Client: Which surface does my minibinder cover on this FABP-like protein from Endopterygota?

Target: MSKLVGTYVHEKSENLDQYYSALGVPYIARKMMSFTSPKLTITNDGDTWTITTSTKLRTLKLEFKLGEEYDEDMPGGTLKSTTTVENDSKLVTVSIGPENTKIIRTYEATDDGCVLTLKHDKTGTEGKRYFKKA

Starting binder: MEELLRLLEENPDDVSERLRIIAILFGEVEMYYDHQPGEINPDNIDEYVEELREFLEEEGISYREFFREFVEFVREHPEIFENR

Here is the predicted structure of the unmutated complex.
């Protein structure tokens, strides 16, 4: 159905160190973030979508319906998130956190992979993770 | 938390155990800055610690400095750790 459905392995990052630095992440944590190599799995079954992110340390599974708000409980507070599709190859998640902070996560399919773009309203910077289809 | 931080500040007799503590705490950091909730998976911690140890040595980062800087980071960022 969607070009995004599939399993992806992390290939490289772009501007992530600057993205985290702009958010105030100290050097030691940024070094550990650069060490992370996630695996991404996107599924769709009927009205339900899932996005699963796996690293050696953690597994995250988001389950949602397009256009319907859901909660993401995380350190520092709960995000109120809504995911929509812009076309058959792009999902956009808009999240509102404490103090109305806005975070945008964009998943976009490419010929042989997927690109995750992170954007935080506070900093105006973008960071990207490039994934290759497994 | 303070007991774990004191352990990390002491002269390390067991580097691997301290790296395990840091790996668990770093899971919270990942969730906070990646803006993605998740469950920390302890089954893979030993492999992660081995890879982290190799990474630090390759980067030329001493274990003592790494532990000290991480403790400073945790103490300076209660917003990440107080609710967990």
């Amino acid at each position: 159905m969607s070009k995004l459905v599939g399993t992806y392995v992390h290939e490289k990052s772009e501007n992530l160190d600057q993205y985290y630095s702009a958010l105030g992440v100290p050097y030691i944590a940024r070094k550990m973030m650069s060490f992370t190599s996630p695996k991404l799995t996107i599924t769709n079954d009927g009205d339900t979508w899932t996005i699963t992110t796996s690293t050696k340390l953690r597994t995250l599974k988001l389950e949602f319906k397009l256009g319907e708000e859901y909660d993401e409980d995380m350190p520092g507070g709960t995000l109120k998130s809504t995911t929509t599709v812009e076309n058959d190859s792009k999902l956009v998640t808009v999240s509102i956190g404490p103090e109305n902070t806005k975070i945008i996560r964009t998943y976009e399919a490419t010929d042989d992979g997927c690109v995750l773009t992170l954007k935080h309203d506070k900093t105006g910077t973008e960071g990207k993770r490039y994934f290759k289809k497994a | 938390m303070e007991e774990l931080l004191r352990l990390l500040e002491e002269n390390p007799d067991d580097v691997s155990e301290r790296l395990r503590i840091i790996a668990i705490l770093f899971g919270e950091v990942e969730m906070y800055y990646d803006h993605q909730p998740g469950e920390i998976n302890p089954d893979n911690i030993d492999e992660y610690v081995e890879e982290l140890r190799e990474f630090l040595e390759e980067e030329g980062i001493s274990y003592r400095e790494f532990f000290r800087e991480f403790v400073e980071f945790v103490r300076e960022h209660p917003e990440i750790f107080e609710n967990r």

Consultant: It covers a greasy helical patch around the target's Met32 and Phe35, a loop bearing Lys56, Leu57 and Arg58, and neighbouring strands. The structures, and every call on whether binding rises, falls or holds, come from computation rather than measurement.

Client: Each step alters the best design so far. How do the binder replacements Gln36→Asp, Phe66→Met and Phe73→Ser affect complex formation?

Consultant: It is predicted to be strongly disfavoured, with no reliable pose. Loop residue Gln36 only grazes the target, but the two helix 4 phenylalanines cover its Ile28, Met32, Pro26 and Ala29. Losing that nonpolar cover may be costly.

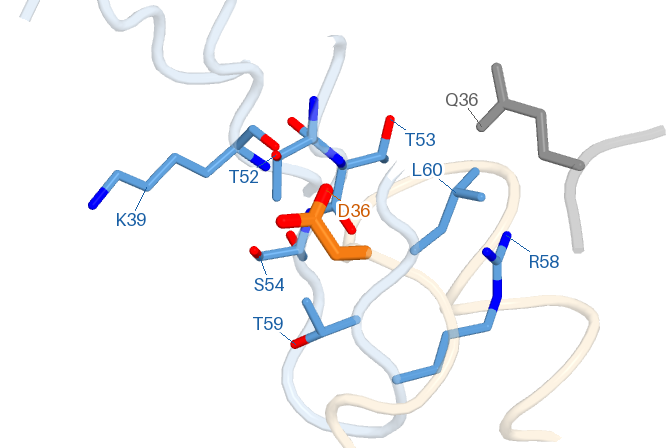
Gln36→Asp overlaid on the earlier pose near target Thr53 and Arg58, with the old side chain gray, the new orange and target residues blue. Dashes in these pictures mark polar contacts in a single prediction; only those that persist from model to model count as bonds in the text.

Client: What is the expected outcome of Met31→Gln with Glu47→Met?

Consultant: Much weaker binding is expected. Met31 in helix 2 rests against target Arg58 and Pro75, and Glu47 in helix 3 against Lys56. The variant has no dependable placement, so the cause is unclear.

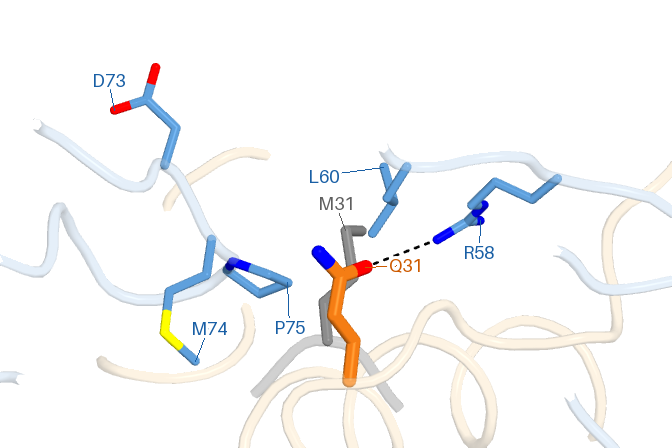
Met31→Gln beside target Arg58 and Pro75.

Client: Are Gln36→Arg, Tyr48→His and Ile80→Val a help, a hindrance or neither?

Consultant: A predicted hindrance, and the pose becomes uncertain. Gln36 and Ile80 make only glancing contact, whereas Tyr48 in helix 3 lies against target Phe35, Lys56 and Leu57. A smaller, more polar histidine may cover them poorly.

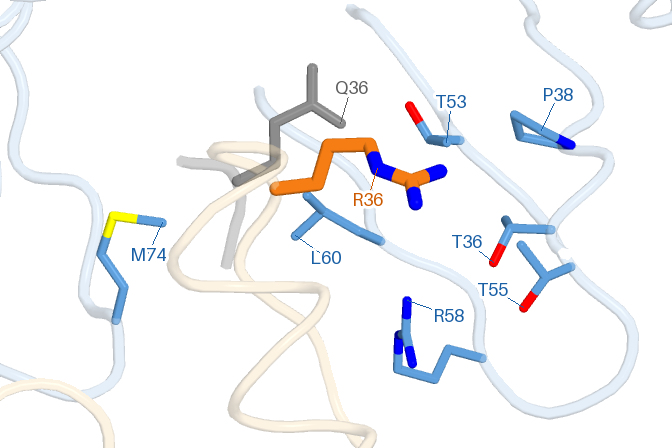
Gln36→Arg near target Thr53, Arg58 and Leu60.

Client: What do Met31→Ile, Pro37→Ile and Glu39→Phe do to complex formation?

Consultant: It is predicted to be disfavoured, without a trustworthy pose. Besides altering Met31, this removes a proline nestled against target Leu60 and Met74. That might loosen the binder loop where Glu39 pairs backbones with target Thr59.

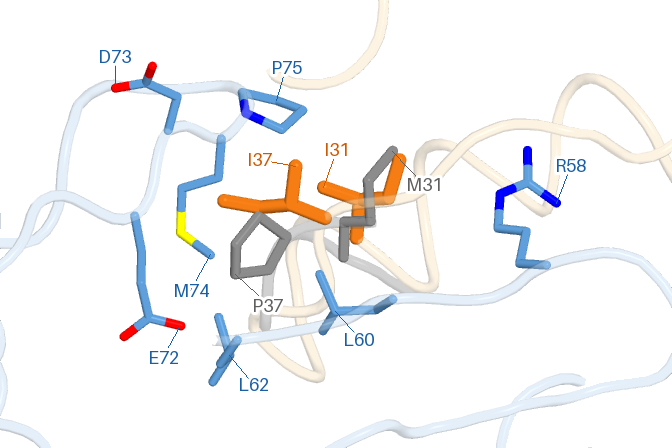
Pro37→Ile and Met31→Ile near target Leu60, Met74 and Pro75.

Client: What should I expect from Ile22→Phe and Tyr33→Glu?

Consultant: The prediction is greatly diminished binding, with no clear docking arrangement. In helix 2, Ile22 touches target Met32, and Tyr33 meets Tyr20 and Val25. Glutamate would bring charge into that nonpolar spot, though the bulkier phenylalanine could also contribute.

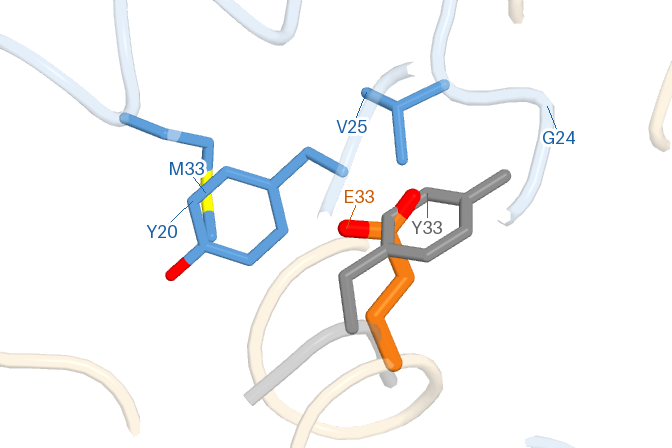
Tyr33→Glu overlaid on the earlier pose near target Tyr20 and Val25.

Client: Your verdict on Phe55→Tyr, Phe70→Met and Arg84→Gln?

Consultant: A major hindrance in the prediction, which settles on no pose. Phe55 in helix 3 leans on target Lys31 and Phe35, and Phe70 in helix 4 on Met32, while Arg84 is peripheral. Disturbed packing on the helical patch is a plausible cause.

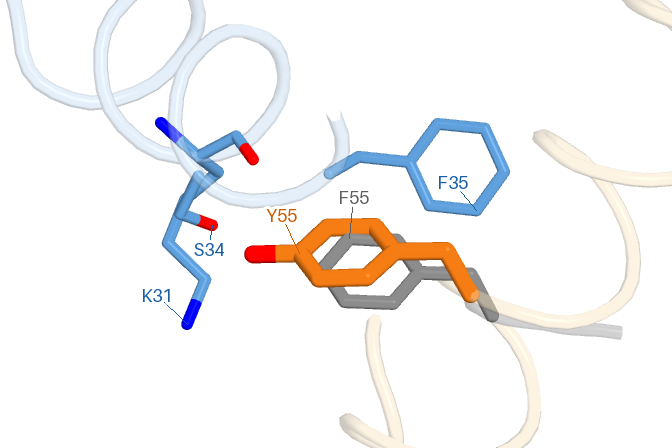
Phe55→Tyr overlaid on the earlier pose beside target Lys31 and Phe35.

Client: How does complex formation respond to Glu30→Asp and Tyr48→Trp?

Consultant: It is predicted to be essentially unaffected, so the starting design stays. In helix 2, the shorter Asp30 keeps the salt bridge to target Arg58 but loses the hydrogen bond to Thr36. Trp48 retains tyrosine's partners and adds target Met32, while binder Ile22, Glu51 and Glu59 each lose a contact. Gains and losses may cancel.

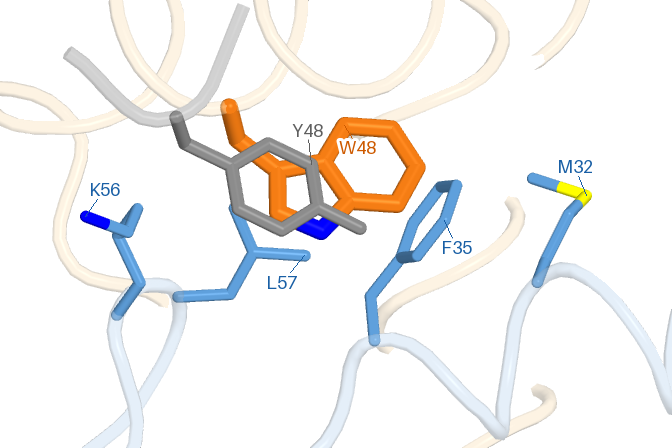
Tyr48→Trp among target Met32, Phe35, Lys56 and Leu57.

Client: What is the likely result of Met31→Ala, Tyr33→Leu and Glu39→Lys?

Consultant: Binding is predicted to improve, and all three carry forward. Ala31 still touches target Arg58 and Pro75, Leu33 adds Met33 to Tyr20 and Val25, and Lys39 preserves the backbone bond to Thr59. Binder Phe26 now reaches target Leu57, and binder Glu30 hydrogen-bonds to Thr55. Smaller side chains may let helix 2 seat better.

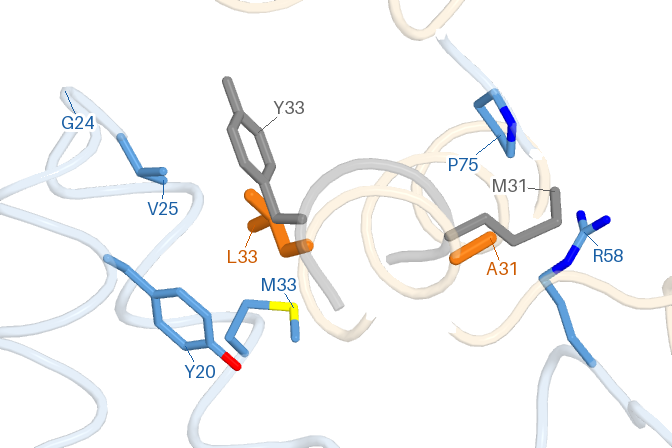
Tyr33→Leu and Met31→Ala near target Tyr20, Val25, Met33 and Pro75.

Client: Do Ile40→Phe and Phe55→Met help or hinder?

Consultant: A predicted help, and both are kept. In the loop, Phe40 turns a grazing contact with target Leu57 into real packing. Flexible Met55 adds target Ile28 to Lys31 and Phe35. Binder Glu59 gains a hydrogen bond to target Tyr27, though binder Asn44 loses one to Lys56.

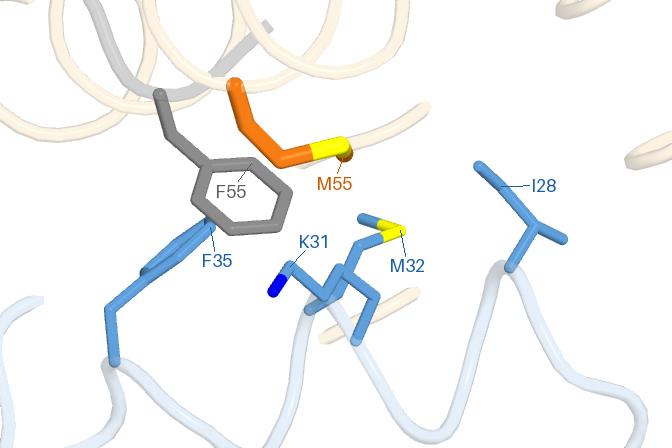
Phe55→Met beside target Ile28, Lys31 and Phe35.

Client: How would Ala31→Val, Tyr48→Phe and Glu59→Arg affect complex formation?

Consultant: It is predicted to be heavily disfavoured. Val31 adds target Met74, but Phe48 loses Lys56. In helix 3, Arg59 gives up the bond to target Tyr27 and puts a positive charge beside Lys31, where glutamate forms a salt bridge. Repulsion is a likely contributor.

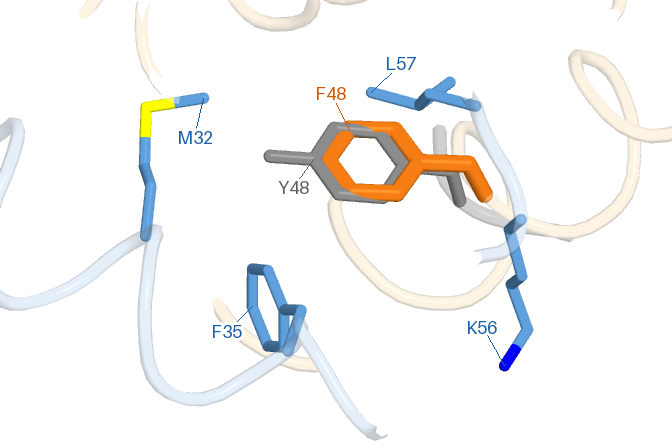
Tyr48→Phe near target Phe35, Lys56 and Leu57.

Client: What is expected of Asp13→Gly, Glu28→Pro and Glu69→Gln?

Consultant: Stronger binding is expected, making this the best design so far. Positions 13 and 69 contribute little or no contact either way. Pro28 in helix 2 stays against target Pro75 but gives up the salt bridge to Arg58, which binder Glu30 takes over. Binder Gln36 gains a hydrogen bond to target Thr53. These shifts only partly explain the gain.

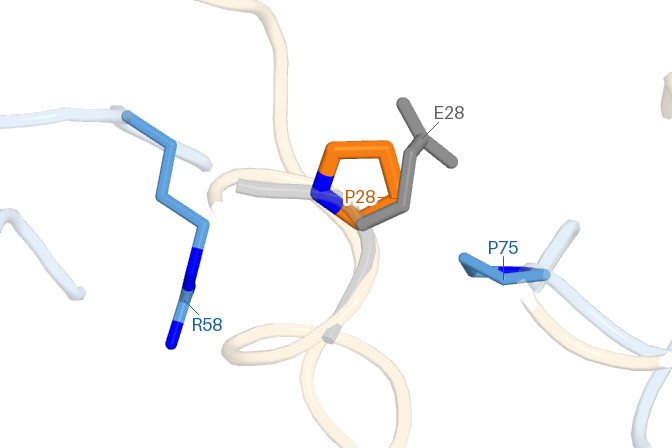
Glu28→Pro beside target Arg58 and Pro75.

Client: How do you judge His35→Phe, Tyr48→Met and Glu79→Asp?

Consultant: A severe predicted hindrance, leaving no credible pose. Loop residue His35 hydrogen-bonds to target Tyr19 amid Ile103, Arg105 and Leu118, and a phenylalanine ring cannot supply that bond. Tyr48's ring also goes, and Glu79's backbone bond to target Gly76 may be disturbed.

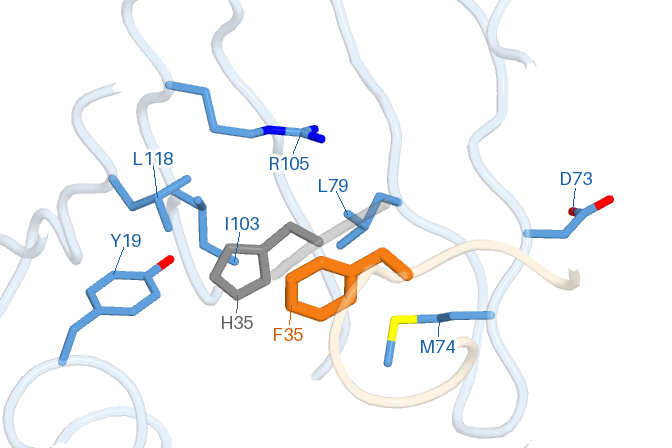
His35→Phe near target Tyr19, Ile103, Arg105 and Leu118.

Client: What happens to complex formation with Phe26→Val and Glu51→Phe?

Consultant: It is predicted to be sharply disfavoured, with the placement unresolved. Phe26 in helix 2 spans target Ala29, Met32, Met33 and Leu57, probably too far for valine. Helix 3 also loses Glu51's salt-bridging charge opposite target Lys56.

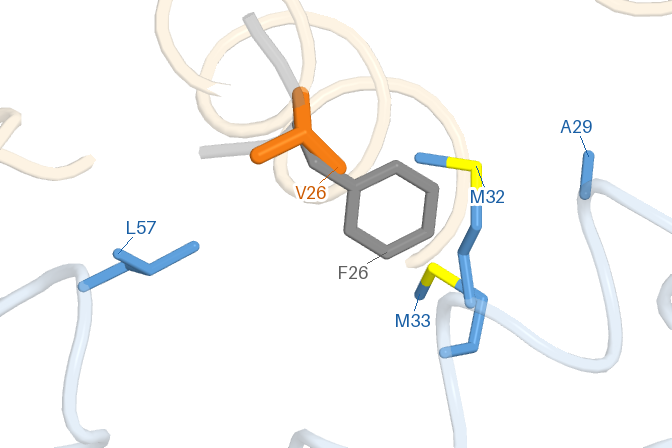
Phe26→Val among target Ala29, Met32, Met33 and Leu57.

Client: What binding do you expect with Leu52→Thr and Glu59→Gly?

Consultant: It is predicted to be far weaker. In helix 3, Leu52 contacts target Met32 and Phe35, and Glu59 holds Tyr27 and Lys31. Neither replacement keeps a lasting contact, and binder Tyr48 and Glu51 slip off target Phe35, suggesting the helix loses its grip.

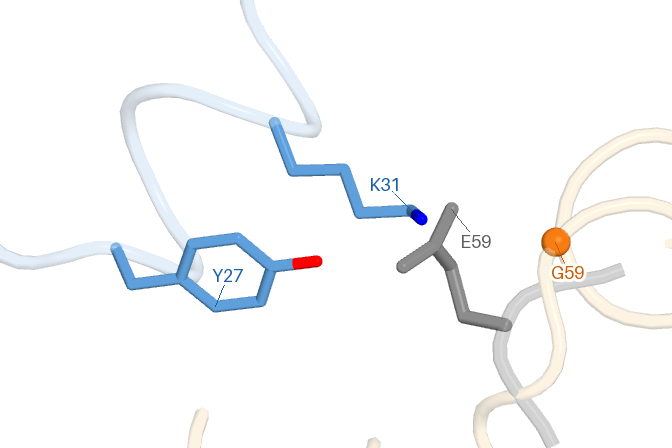
Glu59→Gly near target Tyr27 and Lys31.

Client: And your verdict on Ala31→Lys, Phe40→Tyr and Glu51→Ala?

Consultant: A large predicted hindrance, with no convincing pose. Ala31 touches target Pro75, and lysine would add positive charge near Arg58. Ala51 cannot form the salt bridge to target Lys56. Phe40 now only brushes the target, so its role is unclear.

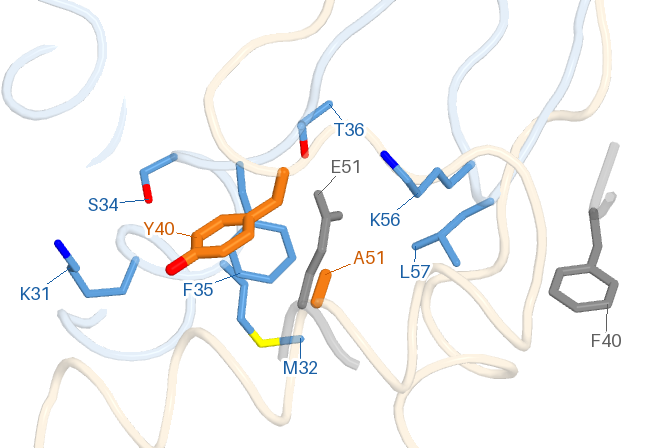
Glu51→Ala and Phe40→Tyr overlaid on the earlier pose near target Phe35, Lys56 and Leu57.

Client: How does complex formation fare with Ala31→Asp, Asn44→Gly and Ile45→Val?

Consultant: It is predicted to be favoured, and all three stay. Asp31 keeps target Pro75 and forms a salt bridge with Arg58 as binder Glu30 relinquishes its own. In helix 3, Gly44 trades packing against target Lys56 for a backbone hydrogen bond, while Val45 makes only faint contact. Binder Leu33 also reaches target Leu23.

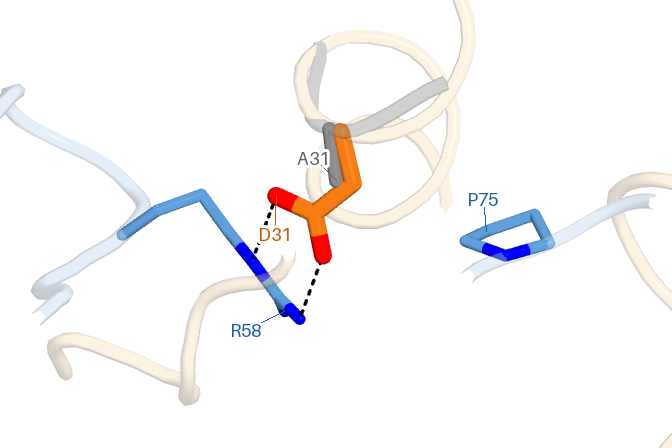
Ala31→Asp beside target Arg58 and Pro75.

Client: Which design comes out best overall?

Consultant: That last one, which has a confidently modelled interface and is predicted to bind far better than the start.

Final binder: MEELLRLLEENPGDVSERLRIIAILFGPVEDYLDHQPGKFNPDGVDEYVEELREMLEEEGISYREFFRQFVEFVREHPEIFENR

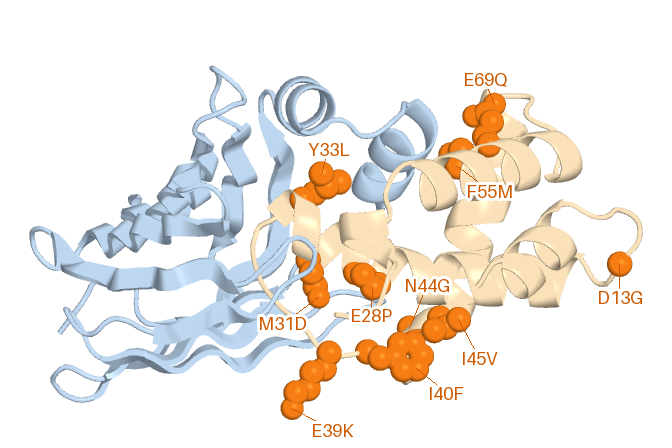
The whole final complex, with the target pale blue, the binder pale orange and side chains differing from the start as orange spheres.

Client: So what does this target want?

Consultant: The predictions favour nonpolar cover for its helical patch, from binder Phe26, Leu33, Leu52, Met55, Phe66, Phe70 and Phe73, with a large aromatic at 48. They favour acids facing its positive charges: binder Asp31 at Arg58, Glu51 at Lys56, Glu59 at Lys31 and Asp34 at Arg129. In the binder loop, they favour hydrogen-bonding His35, snug Pro37, and backbone pairing from positions 39 and 41 to target Thr59 and Leu57.

Replacements always come in groups, so individual credit is inferred. Still, the predictions argue against positive charge at binder positions 31 and 59, removing the acids at 51 and 59, charge at 33, and small or polar side chains at 26, 52 and 73.